Q: The target is a ChrR-like cupin domain-containing protein from Actinomycetota, with this sequence: MSDNPIGERRPIRIAEIEWEDFTNPDEPDREPGPFVRWLVDPASGNRVMHVKSWAGRSAAAHWHLSDTVYLVTKGEFIVEGEEPYQEGDLRWVRGGFAYGPERSGPDGCEYLFFSLGPYDKLDPDEHPPPLGRWDDPSSWVDGYPQVERAKLMDSPR

The starting design is a 76-residue minibinder: MKDYKFLEKILDLMDGVPDTPGNKRYFENVVLVFPMYVPKLTKEEKEKLYKIVSEYMKKNPENKEVYEILKKILKK

Structure prediction before any mutation:
Amino acid sequence: MSDNPIGERRPIRIAEIEWEDFTNPDEPDREPGPFVRWLVDPASGNRVMHVKSWAGRSAAAHWHLSDTVYLVTKGEFIVEGEEPYQEGDLRWVRGGFAYGPERSGPDGCEYLFFSLGPYDKLDPDEHPPPLGRWDDPSSWVDGYPQVERAKLMDSPR
Amino acid sequence: MKDYKFLEKILDLMDGVPDTPGNKRYFENVVLVFPMYVPKLTKEEKEKLYKIVSEYMKKNPENKEVYEILKKILKK
């Protein structure tokens, strides 16, 4: 059900929302999925969703204009060049940096996903990210401030 | 053209986006993206986007500062 109204100030009962099945029909030997529950109407411009993925699911590198947040609710979420995310971990992605590929751990994963602004998903091969690639500091545009990076890597806040 | 259509899509997505602290990063990235693509555009494409930005600025006065930056980029 993708039509949950924004601004009605009532509980969104996630467990009652039907899974939308994104099983790739061209790869019939893969496990079913991924599955998505749309927690708000995606036509609103923002994206708030509950995602369930099979073990080993892989998604290509990408980037967004807005910051995005992942909250892992089950299993393990793996992003190339980043420490893996376990159940209960939160991942905040700065918009403008490409990241990934990303994949699910050996038991799959579930997570909540939030765009902190208008949602778009951009292929770095087609549209280069304005700040570079997060896991490759030599790619960072305008020498992204070393002070901000050091604070993020050495002293989480 | 591919680059023109990408910038046009960004402007369409930006239409109606409120000027809140939560959207600050988004607007910063829009401003960073434009100069990567504007030099690839024809003169005619730049003129078209300049008119589109001007119309969106009128519709979205709370974001006028961002639109003025984009207009400046398009003039160069």
């Amino acid at each position: 059900m993708s039509d949950n109204p924004i601004g009605e100030r009532r509980p969104i009962r996630i467990a009652e929302i039907e899974w939308e099945d994104f099983t790739n029909p061209d790869e019939p030997d893969r496990e079913p999925g991924p599955f998505v529950r749309w927690l708000v109407d995606p036509a609103s411009g923002n994206r708030v969703m509950h995602v369930k993925s099979w073990a080993g699911r892989s998604a290509a590198a990408h980037w967004h204009l807005s910051d995005t947040v992942y909250l892992v609710t089950k299993g393990e979420f793996i992003v190339e060049g980043e420490e893996p995310y376990q159940e209960g971990d939160l991942r905040w992605v700065r918009g403008g940096f490409a990241y990934g590929p990303e994949r699910s751990g050996p038991d799959g994963c579930e997570y909540l996903f939030f765009s902190l602004g208008p949602y778009d998903k951009l292929d770095p091969d087609e549209h280069p990210p304005p700040l570079g690639r997060w896991d490759d500091p030599s790619s960072w545009v305008d020498g992204y401030p070393q002070v901000e990076r050091a604070k993020l890597m050495d002293s989480p806040r | 053209m591919k680059d023109y259509k990408f910038l046009e899509k960004i402007l369409d997505l930006m239409d109606g986006v409120p000027d809140t602290p939560g959207n600050k990063r988004y607007f910063e990235n829009v401003v960073l993206v434009f100069p990567m693509y504007v030099p690839k555009l024809t003169k005619e494409e730049k003129e078209k986007l300049y008119k589109i930005v001007s119309e969106y600025m009128k519709k979205n006065p709370e974001n006028k500062e961002v639109y003025e930056i984009l207009k400046k980029i398009l003039k160069k």

How does it sit on the target?

A: The structures and binding effects here are model predictions, not experimental findings. The binder lies against a patch of target loops, mainly through its second helix. There, Arg25 forms a salt bridge with the target's Asp67 and rests against its Arg94, while Asn29 hydrogen-bonds to the target backbone at Leu65 and Gly95. The binder's Tyr26, Leu32, Val33, Met36 and Tyr37 cover the target's Trp63, Leu65, Pro118, His127, Pro128, Pro130 and Leu131. From the first helix and following loop, Phe6 meets the target's Leu122 and His127, and Leu13 and Val17 meet its Pro118.

Q: In the first trial, does D19N+Y26F do anything to predicted binding?

A: Yes, it strengthens it, and this becomes the working design. Binder residue 19, in a loop, has no steady target contact before or after. Phe26 lies against the target's Leu65 and Pro118 just as the tyrosine does. Shedding a hydroxyl may suit those nonpolar neighbours, but neither substitution can be credited alone.

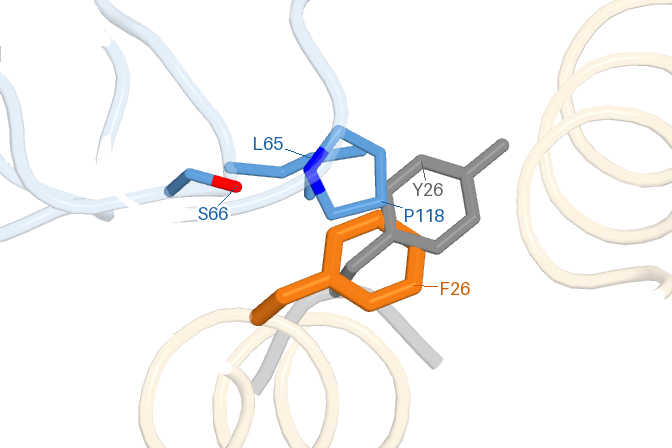
Y26F beside the target's Leu65, Ser66 and Pro118, with the old side chain gray, the new one orange and target residues blue. The close-ups each come from a single predicted structure, whose polar contacts are dashed; the text goes by what most predictions agree on, which may be fewer bonds.

Q: True or false: K24A+L32D strengthens predicted binding.

A: False; it gets much weaker, and the pair is dropped. Binder position 24 stays clear of the target either way. Leu32 covers the target's Pro130 and Leu131, whereas Asp32 reaches only Pro130. A short, charged side chain is probably a poor partner for this greasy patch.

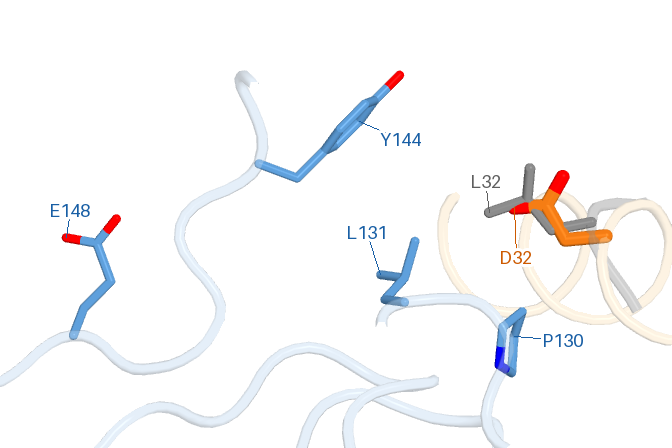
L32D with the target's Pro130, Leu131, Tyr144 and Glu148.

Q: Would the R25D+F26V variant be expected to bind less well than the working design?

A: Yes, far less well. The model cannot place it reliably, so its contacts are unknown. Aspartate would put a negative charge where the binder's Arg25 pairs with the target's Asp67, and valine offers less surface than Phe26 to the target's Leu65 and Pro118. Either could be costly.

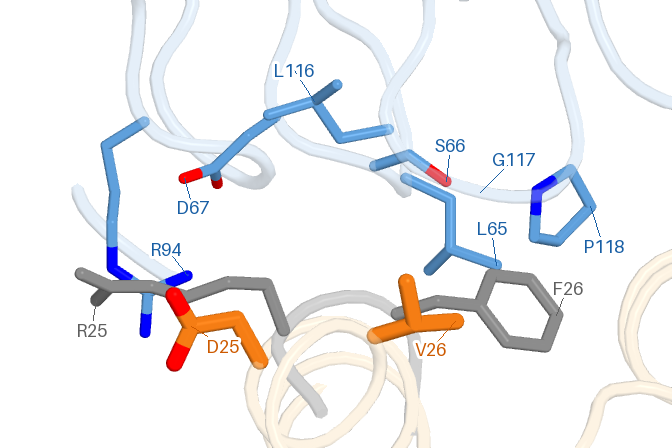
R25D+F26V with target residues including Leu65, Asp67, Arg94 and Pro118.

Q: Is it correct to say that L13I+M36V outperforms the working design in predicted binding?

A: Incorrect; it falls far behind. In the working design, Leu13 rests on the target's Pro118 and Asp120, but Ile13 only grazes Leu65 and Pro118. Val36 keeps the target's Pro130 and loses Pro128. The binder shifts, bringing its Phe6 against the target's Trp63. Both new side chains branch close to the backbone, which may limit their reach.

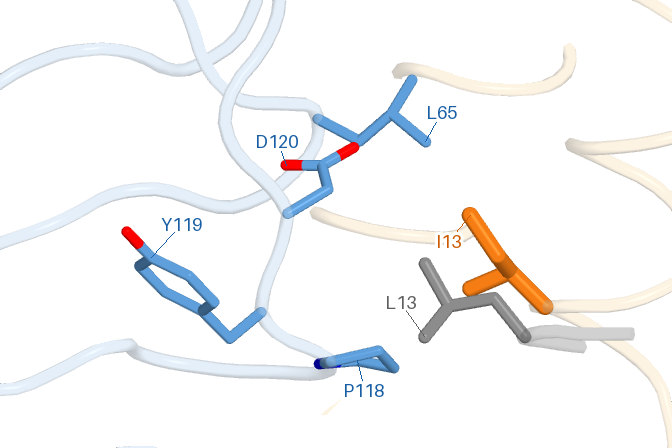
L13I with the target's Leu65, Pro118, Tyr119 and Asp120.

Q: Does G22A+Y67F change predicted binding at all?

A: Yes, it weakens it. Binder residue 22, in the second helix, just brushes the target's Leu116 as glycine or alanine. Binder residue 67, in the fourth helix, has no steady contact in either form. The contacts leave this loss unexplained.

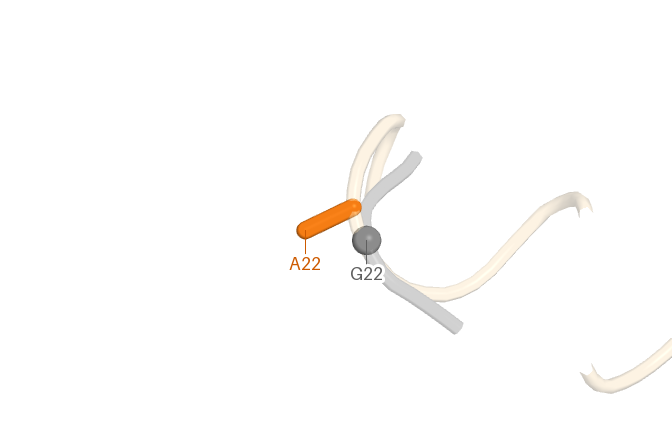
G22A, with no target residue close enough to be drawn.

Q: True or false: R25F+Y37F improves predicted binding.

A: False; it becomes much weaker. The binder's Phe25 still lies against the target's Arg94, but the salt bridge to Asp67 is gone. Residue 37 trades the target's His127 for Pro128. Removing a positive charge beside Arg94 might seem helpful, yet the lost pairing with Asp67 plausibly matters more, although this trial cannot separate the two substitutions.

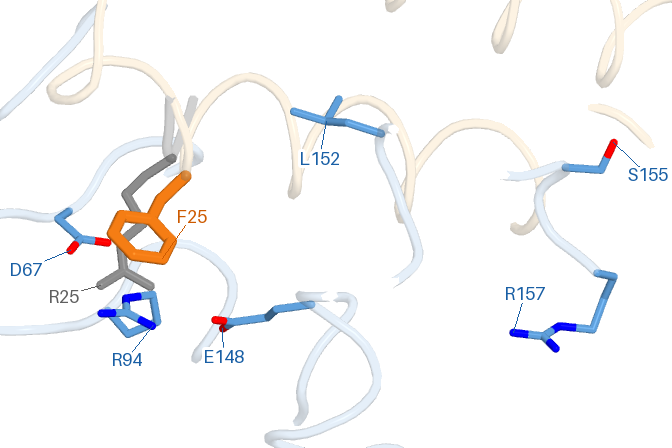
R25F with target residues including Asp67, Arg94 and Leu152.

Q: Would L13F+E28Y be expected to bind less well than the working design?

A: Yes, by a wide margin, and no dependable binding arrangement emerges. The binder's Glu28 has no steady target contact to lose, whereas its Leu13 sits against the target's Pro118 and Asp120. A rigid ring may not fit there, though the new tyrosine could also contribute.

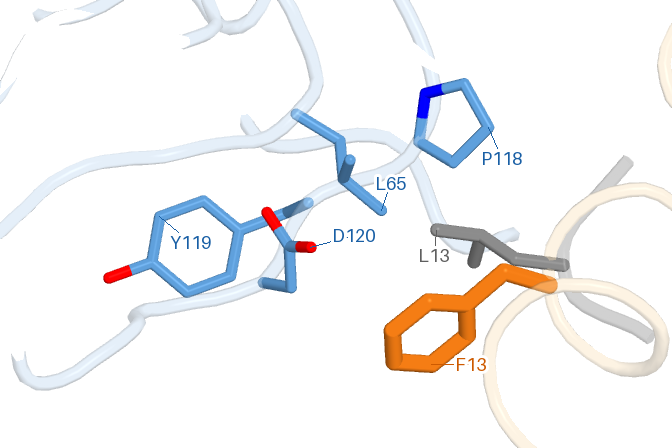
L13F with the target's Leu65, Pro118, Tyr119 and Asp120.

Q: Is it correct that V17Y+K24D beats the working design in predicted binding?

A: Incorrect; it does far worse. The binder's Tyr17 keeps valine's contact with the target's Pro118, adds Gly117 and hydrogen-bonds to Asn46. The binder's Lys2 also reaches the target's Glu126, while position 24 stays out of contact. These gains do not explain the loss; perhaps the bulky ring or the reversed charge unsettles the binder itself.

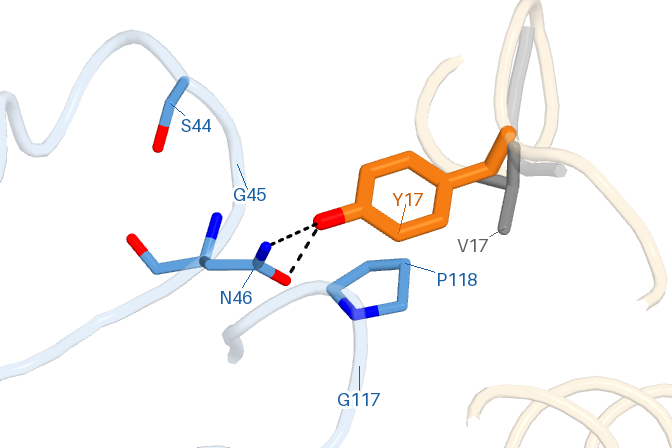
V17Y with target residues including Asn46, Gly117 and Pro118.

Q: Does V17G+F26Y have any effect on predicted binding?

A: Yes, it weakens it. The restored Tyr26 still meets the target's Leu65 and Pro118, but Gly17 and Leu13 both lose touch with Pro118. Elsewhere, the binder's Ile10 gains the target's Leu65, and its Tyr37 hydrogen-bonds to His127. Those gains apparently cannot offset the thinner cover over Pro118, the returning hydroxyl, or both.

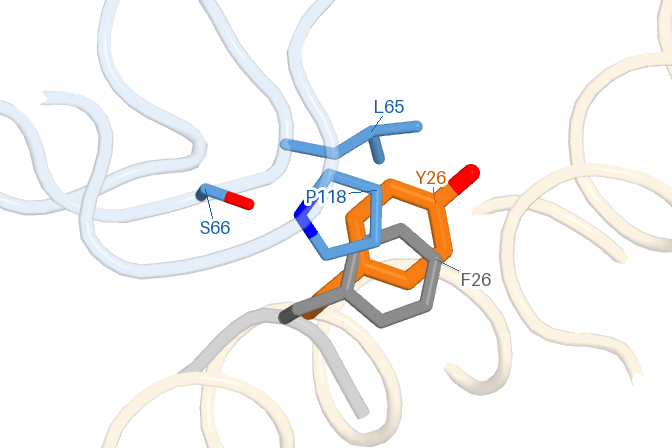
F26Y with the target's Leu65, Ser66 and Pro118.

Q: True or false: L13V+V30L strengthens predicted binding.

A: False; it is far weaker, and the binder's placement becomes uncertain. Valine shortens the binder's Leu13, which reaches the target's Pro118 and Asp120. Leucine enlarges its Val30, which only skims the target's Leu65. Moving bulk from the first helix to the second may spoil their fit.

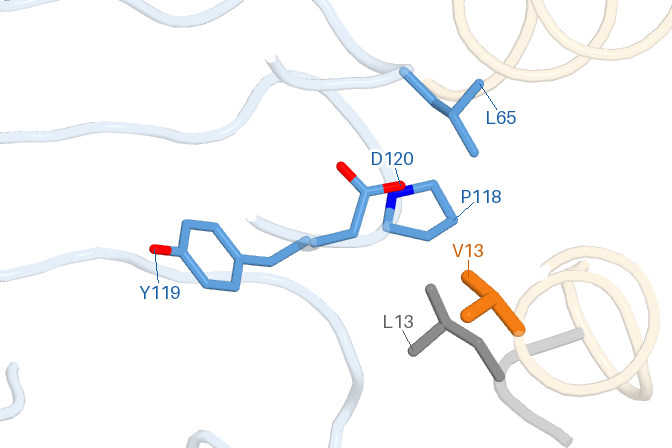
L13V with the target's Leu65, Pro118, Tyr119 and Asp120.

Q: Would the F6H+L13M variant be predicted to bind less well than the working design?

A: Yes, less well. The binder's His6 keeps the target's Leu122 and His127. Met13 keeps Pro118 and Asp120 and adds the target's Leu65, which the binder's Ile10 now touches too. No lost contact accounts for the result, though histidine's polarity or methionine's flexibility might carry a cost.

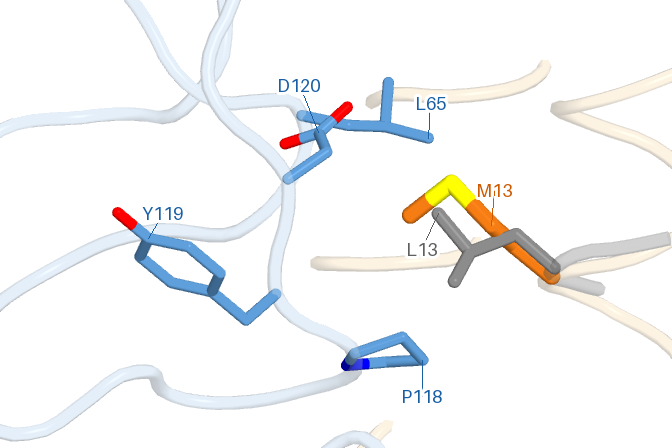
L13M with the target's Leu65, Pro118, Tyr119 and Asp120.

Q: Is it correct to say that E28M+Y37I outperforms the working design in predicted binding?

A: Incorrect; it underperforms. The binder's Met28 finds a new contact with the target's Arg149, but Ile37 loses the tyrosine's contact with His127. The loss of that ring, or of Glu28's charge, may outweigh the addition.

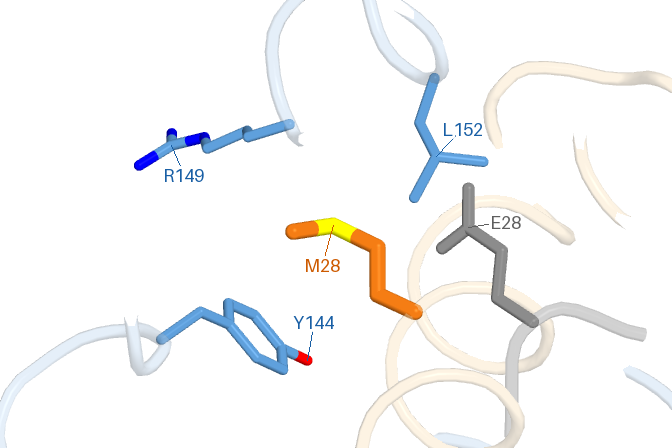
E28M with the target's Tyr144, Arg149 and Leu152.

Q: Does F6M+Y37K do anything to predicted binding?

A: Yes, it weakens it greatly, leaving no trustworthy placement. The binder's Phe6 and Tyr37 both lie against the target's His127, and Phe6 also covers Leu122. Swapping both rings for flexible chains, one of them charged, probably removes support from this end of the interface.

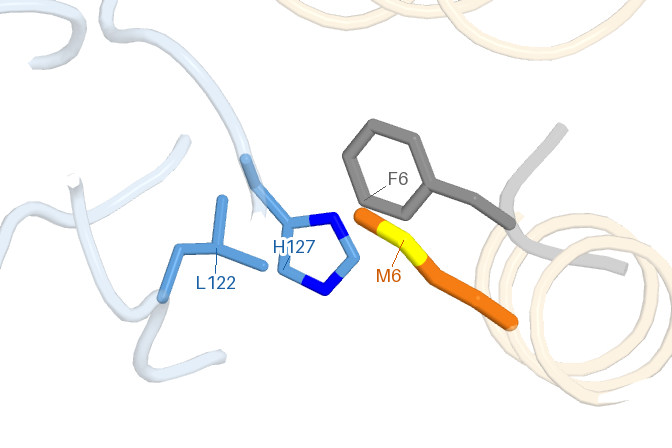
F6M with the target's Leu122 and His127.

Q: True or false: K9E+M36I improves predicted binding.

A: False; it drops sharply. In the working design, Lys9 forms a salt bridge with the target's Asp120, which Glu9 cannot make. Ile36, like valine earlier, holds the target's Pro130 but misses Pro128. The binder's Ile10, Asn29 and Tyr37 gain close contact with the target's Leu65, Gly95 and Pro128 respectively, evidently without compensating.

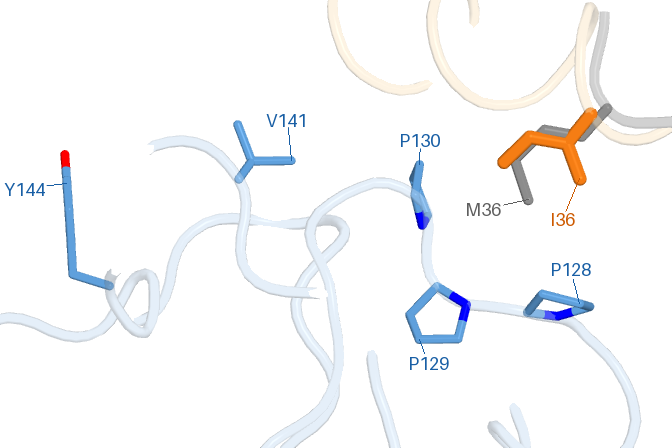
M36I with target residues including Pro128, Pro129 and Pro130.

Q: Would K24R+E28A be expected to bind less well than the working design?

A: Yes, much less well. Neither binder position has a steady target contact before or after, yet nearby Leu32 loses the target's Leu131. Lys24 and Glu28 are a helical turn apart and might stabilise the helix by pairing, but the contacts hardly explain so large a fall.

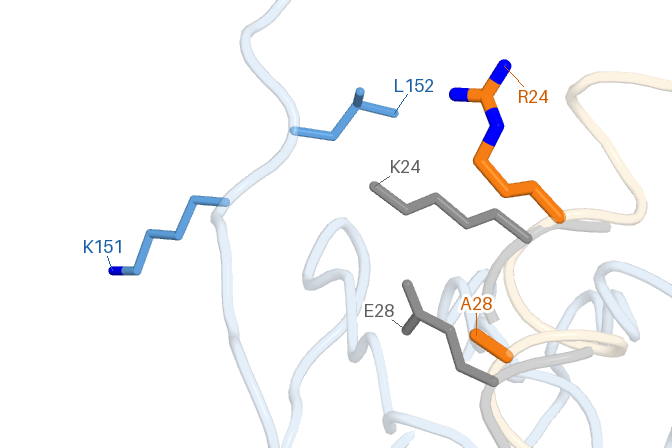
K24R+E28A with the target's Lys151 and Leu152.

Q: Is it correct that R25W+F26Q surpasses the working design in predicted binding?

A: Incorrect; it does far worse, and the model settles on no reliable arrangement. Tryptophan cannot replace the salt bridge from the binder's Arg25 to the target's Asp67. Glutamine brings a polar amide to where Phe26 meets the target's nonpolar Leu65 and Pro118. Both are plausible causes.

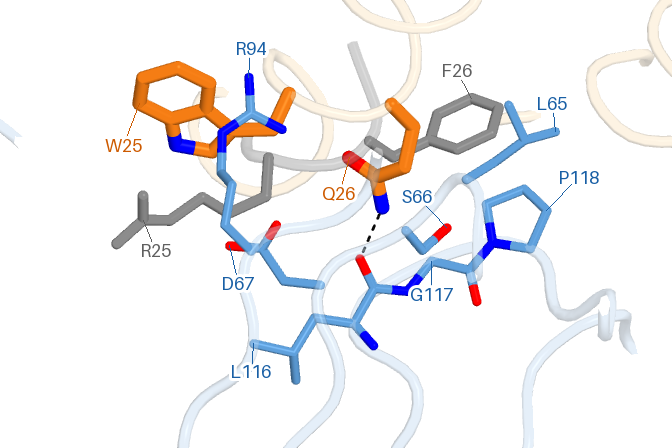
R25W+F26Q with target residues including Leu65, Asp67, Arg94 and Pro118.

Q: Does Y4F+K76Q change predicted binding at all?

A: Yes, it strengthens it, and this becomes the working design. Binder residue 4 is in the first helix and residue 76 ends the chain, and neither has a steady target contact before or after. The contacts do not explain the gain, which may come indirectly through the binder's fold or charge.

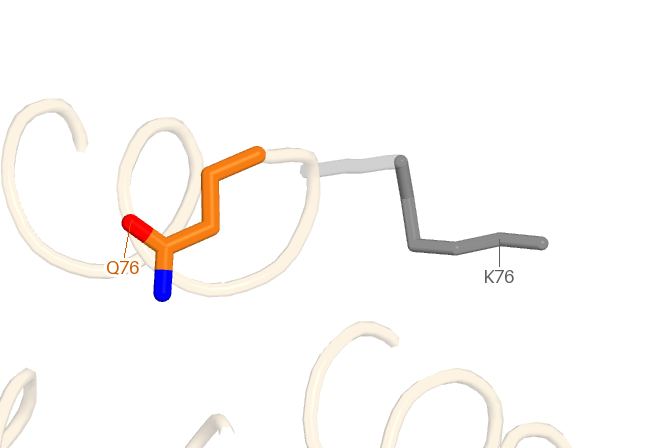
K76Q, shown with the old binder laid onto the new pose and no target residue close enough to be drawn.

Q: True or false: F26H+K72W strengthens predicted binding.

A: False; it is much weaker. The binder's His26 keeps the target's Leu65 and Pro118 and adds a hydrogen bond to Ser66, while residue 72, in the fourth helix, stays out of contact. However, the binder shifts, its Leu32 losing the target's Leu131 and its Val33 losing Trp63. The new polar bond may come at the expense of the wider nonpolar fit.

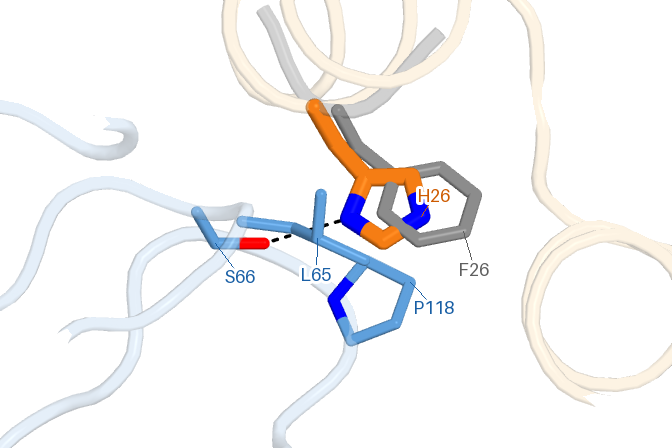
F26H with the target's Leu65, Ser66 and Pro118.

Q: Would M36Q+K48E be predicted to bind less well than the working design?

A: Yes, far less well. The binder's Gln36 only grazes the target's Pro128 and Pro130, where methionine sits snugly. Residue 48, in the third helix, has no steady contact either way. The binder moves, and its Arg25 no longer rests against the target's Arg94. Glutamine has roughly methionine's length, so its polar tip may be the mismatch.

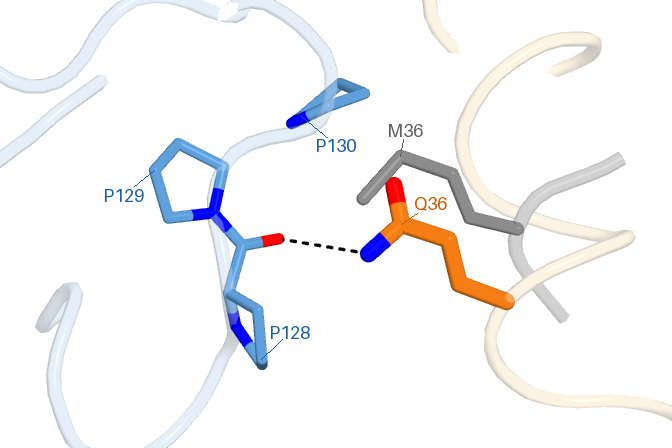
M36Q with the target's Pro128, Pro129 and Pro130.

Q: Which design comes out best overall?

A: The one carrying Y4F+D19N+Y26F+K76Q, which is predicted to bind far better than the start and has a confidently modelled interface. Of those positions, only 26 makes steady contact with the target.

Its sequence is: MKDFKFLEKILDLMDGVPNTPGNKRFFENVVLVFPMYVPKLTKEEKEKLYKIVSEYMKKNPENKEVYEILKKILKQ

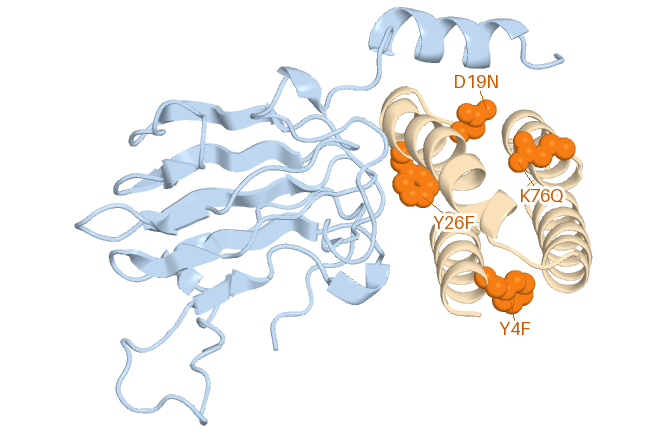
The whole final complex, with the target pale blue, the binder pale orange and side chains that differ from the start as orange spheres.

Q: What does this target want from a binder?

A: The predictions favor nonpolar cover over its proline-rich loops, with a few well-placed polar contacts. Because substitutions come in pairs, each position's preference is an inference.

Around the target's Leu65 and Pro118, they favor the binder's Phe26, Leu13 and Val17. Every variant replacing Leu13 does worse, whether the newcomer is smaller, larger or similar in size. Along the target's Trp63, Pro128, Pro130 and Leu131, they favor the binder's Leu32, Val33 and long, nonpolar Met36. The binder's Phe6 supplies a ring for the target's Leu122 and His127, and Tyr37 seems worth keeping, although it is not a steady contact in the final model.

For polar contacts, they favor the binder's Arg25 opposite the target's Asp67, despite neighbouring Arg94, and its Asn29 bonded to the target backbone, though no trial varies that asparagine. They argue against charged or polar side chains at binder positions 26, 32 and 36, beta-branched ones at 13 and 36, and acids facing the target's Asp67 or Asp120. An added hydrogen bond does not guarantee better predicted binding, and binder residues with no steady contact, such as Lys24 and Glu28, should not be assumed free to change.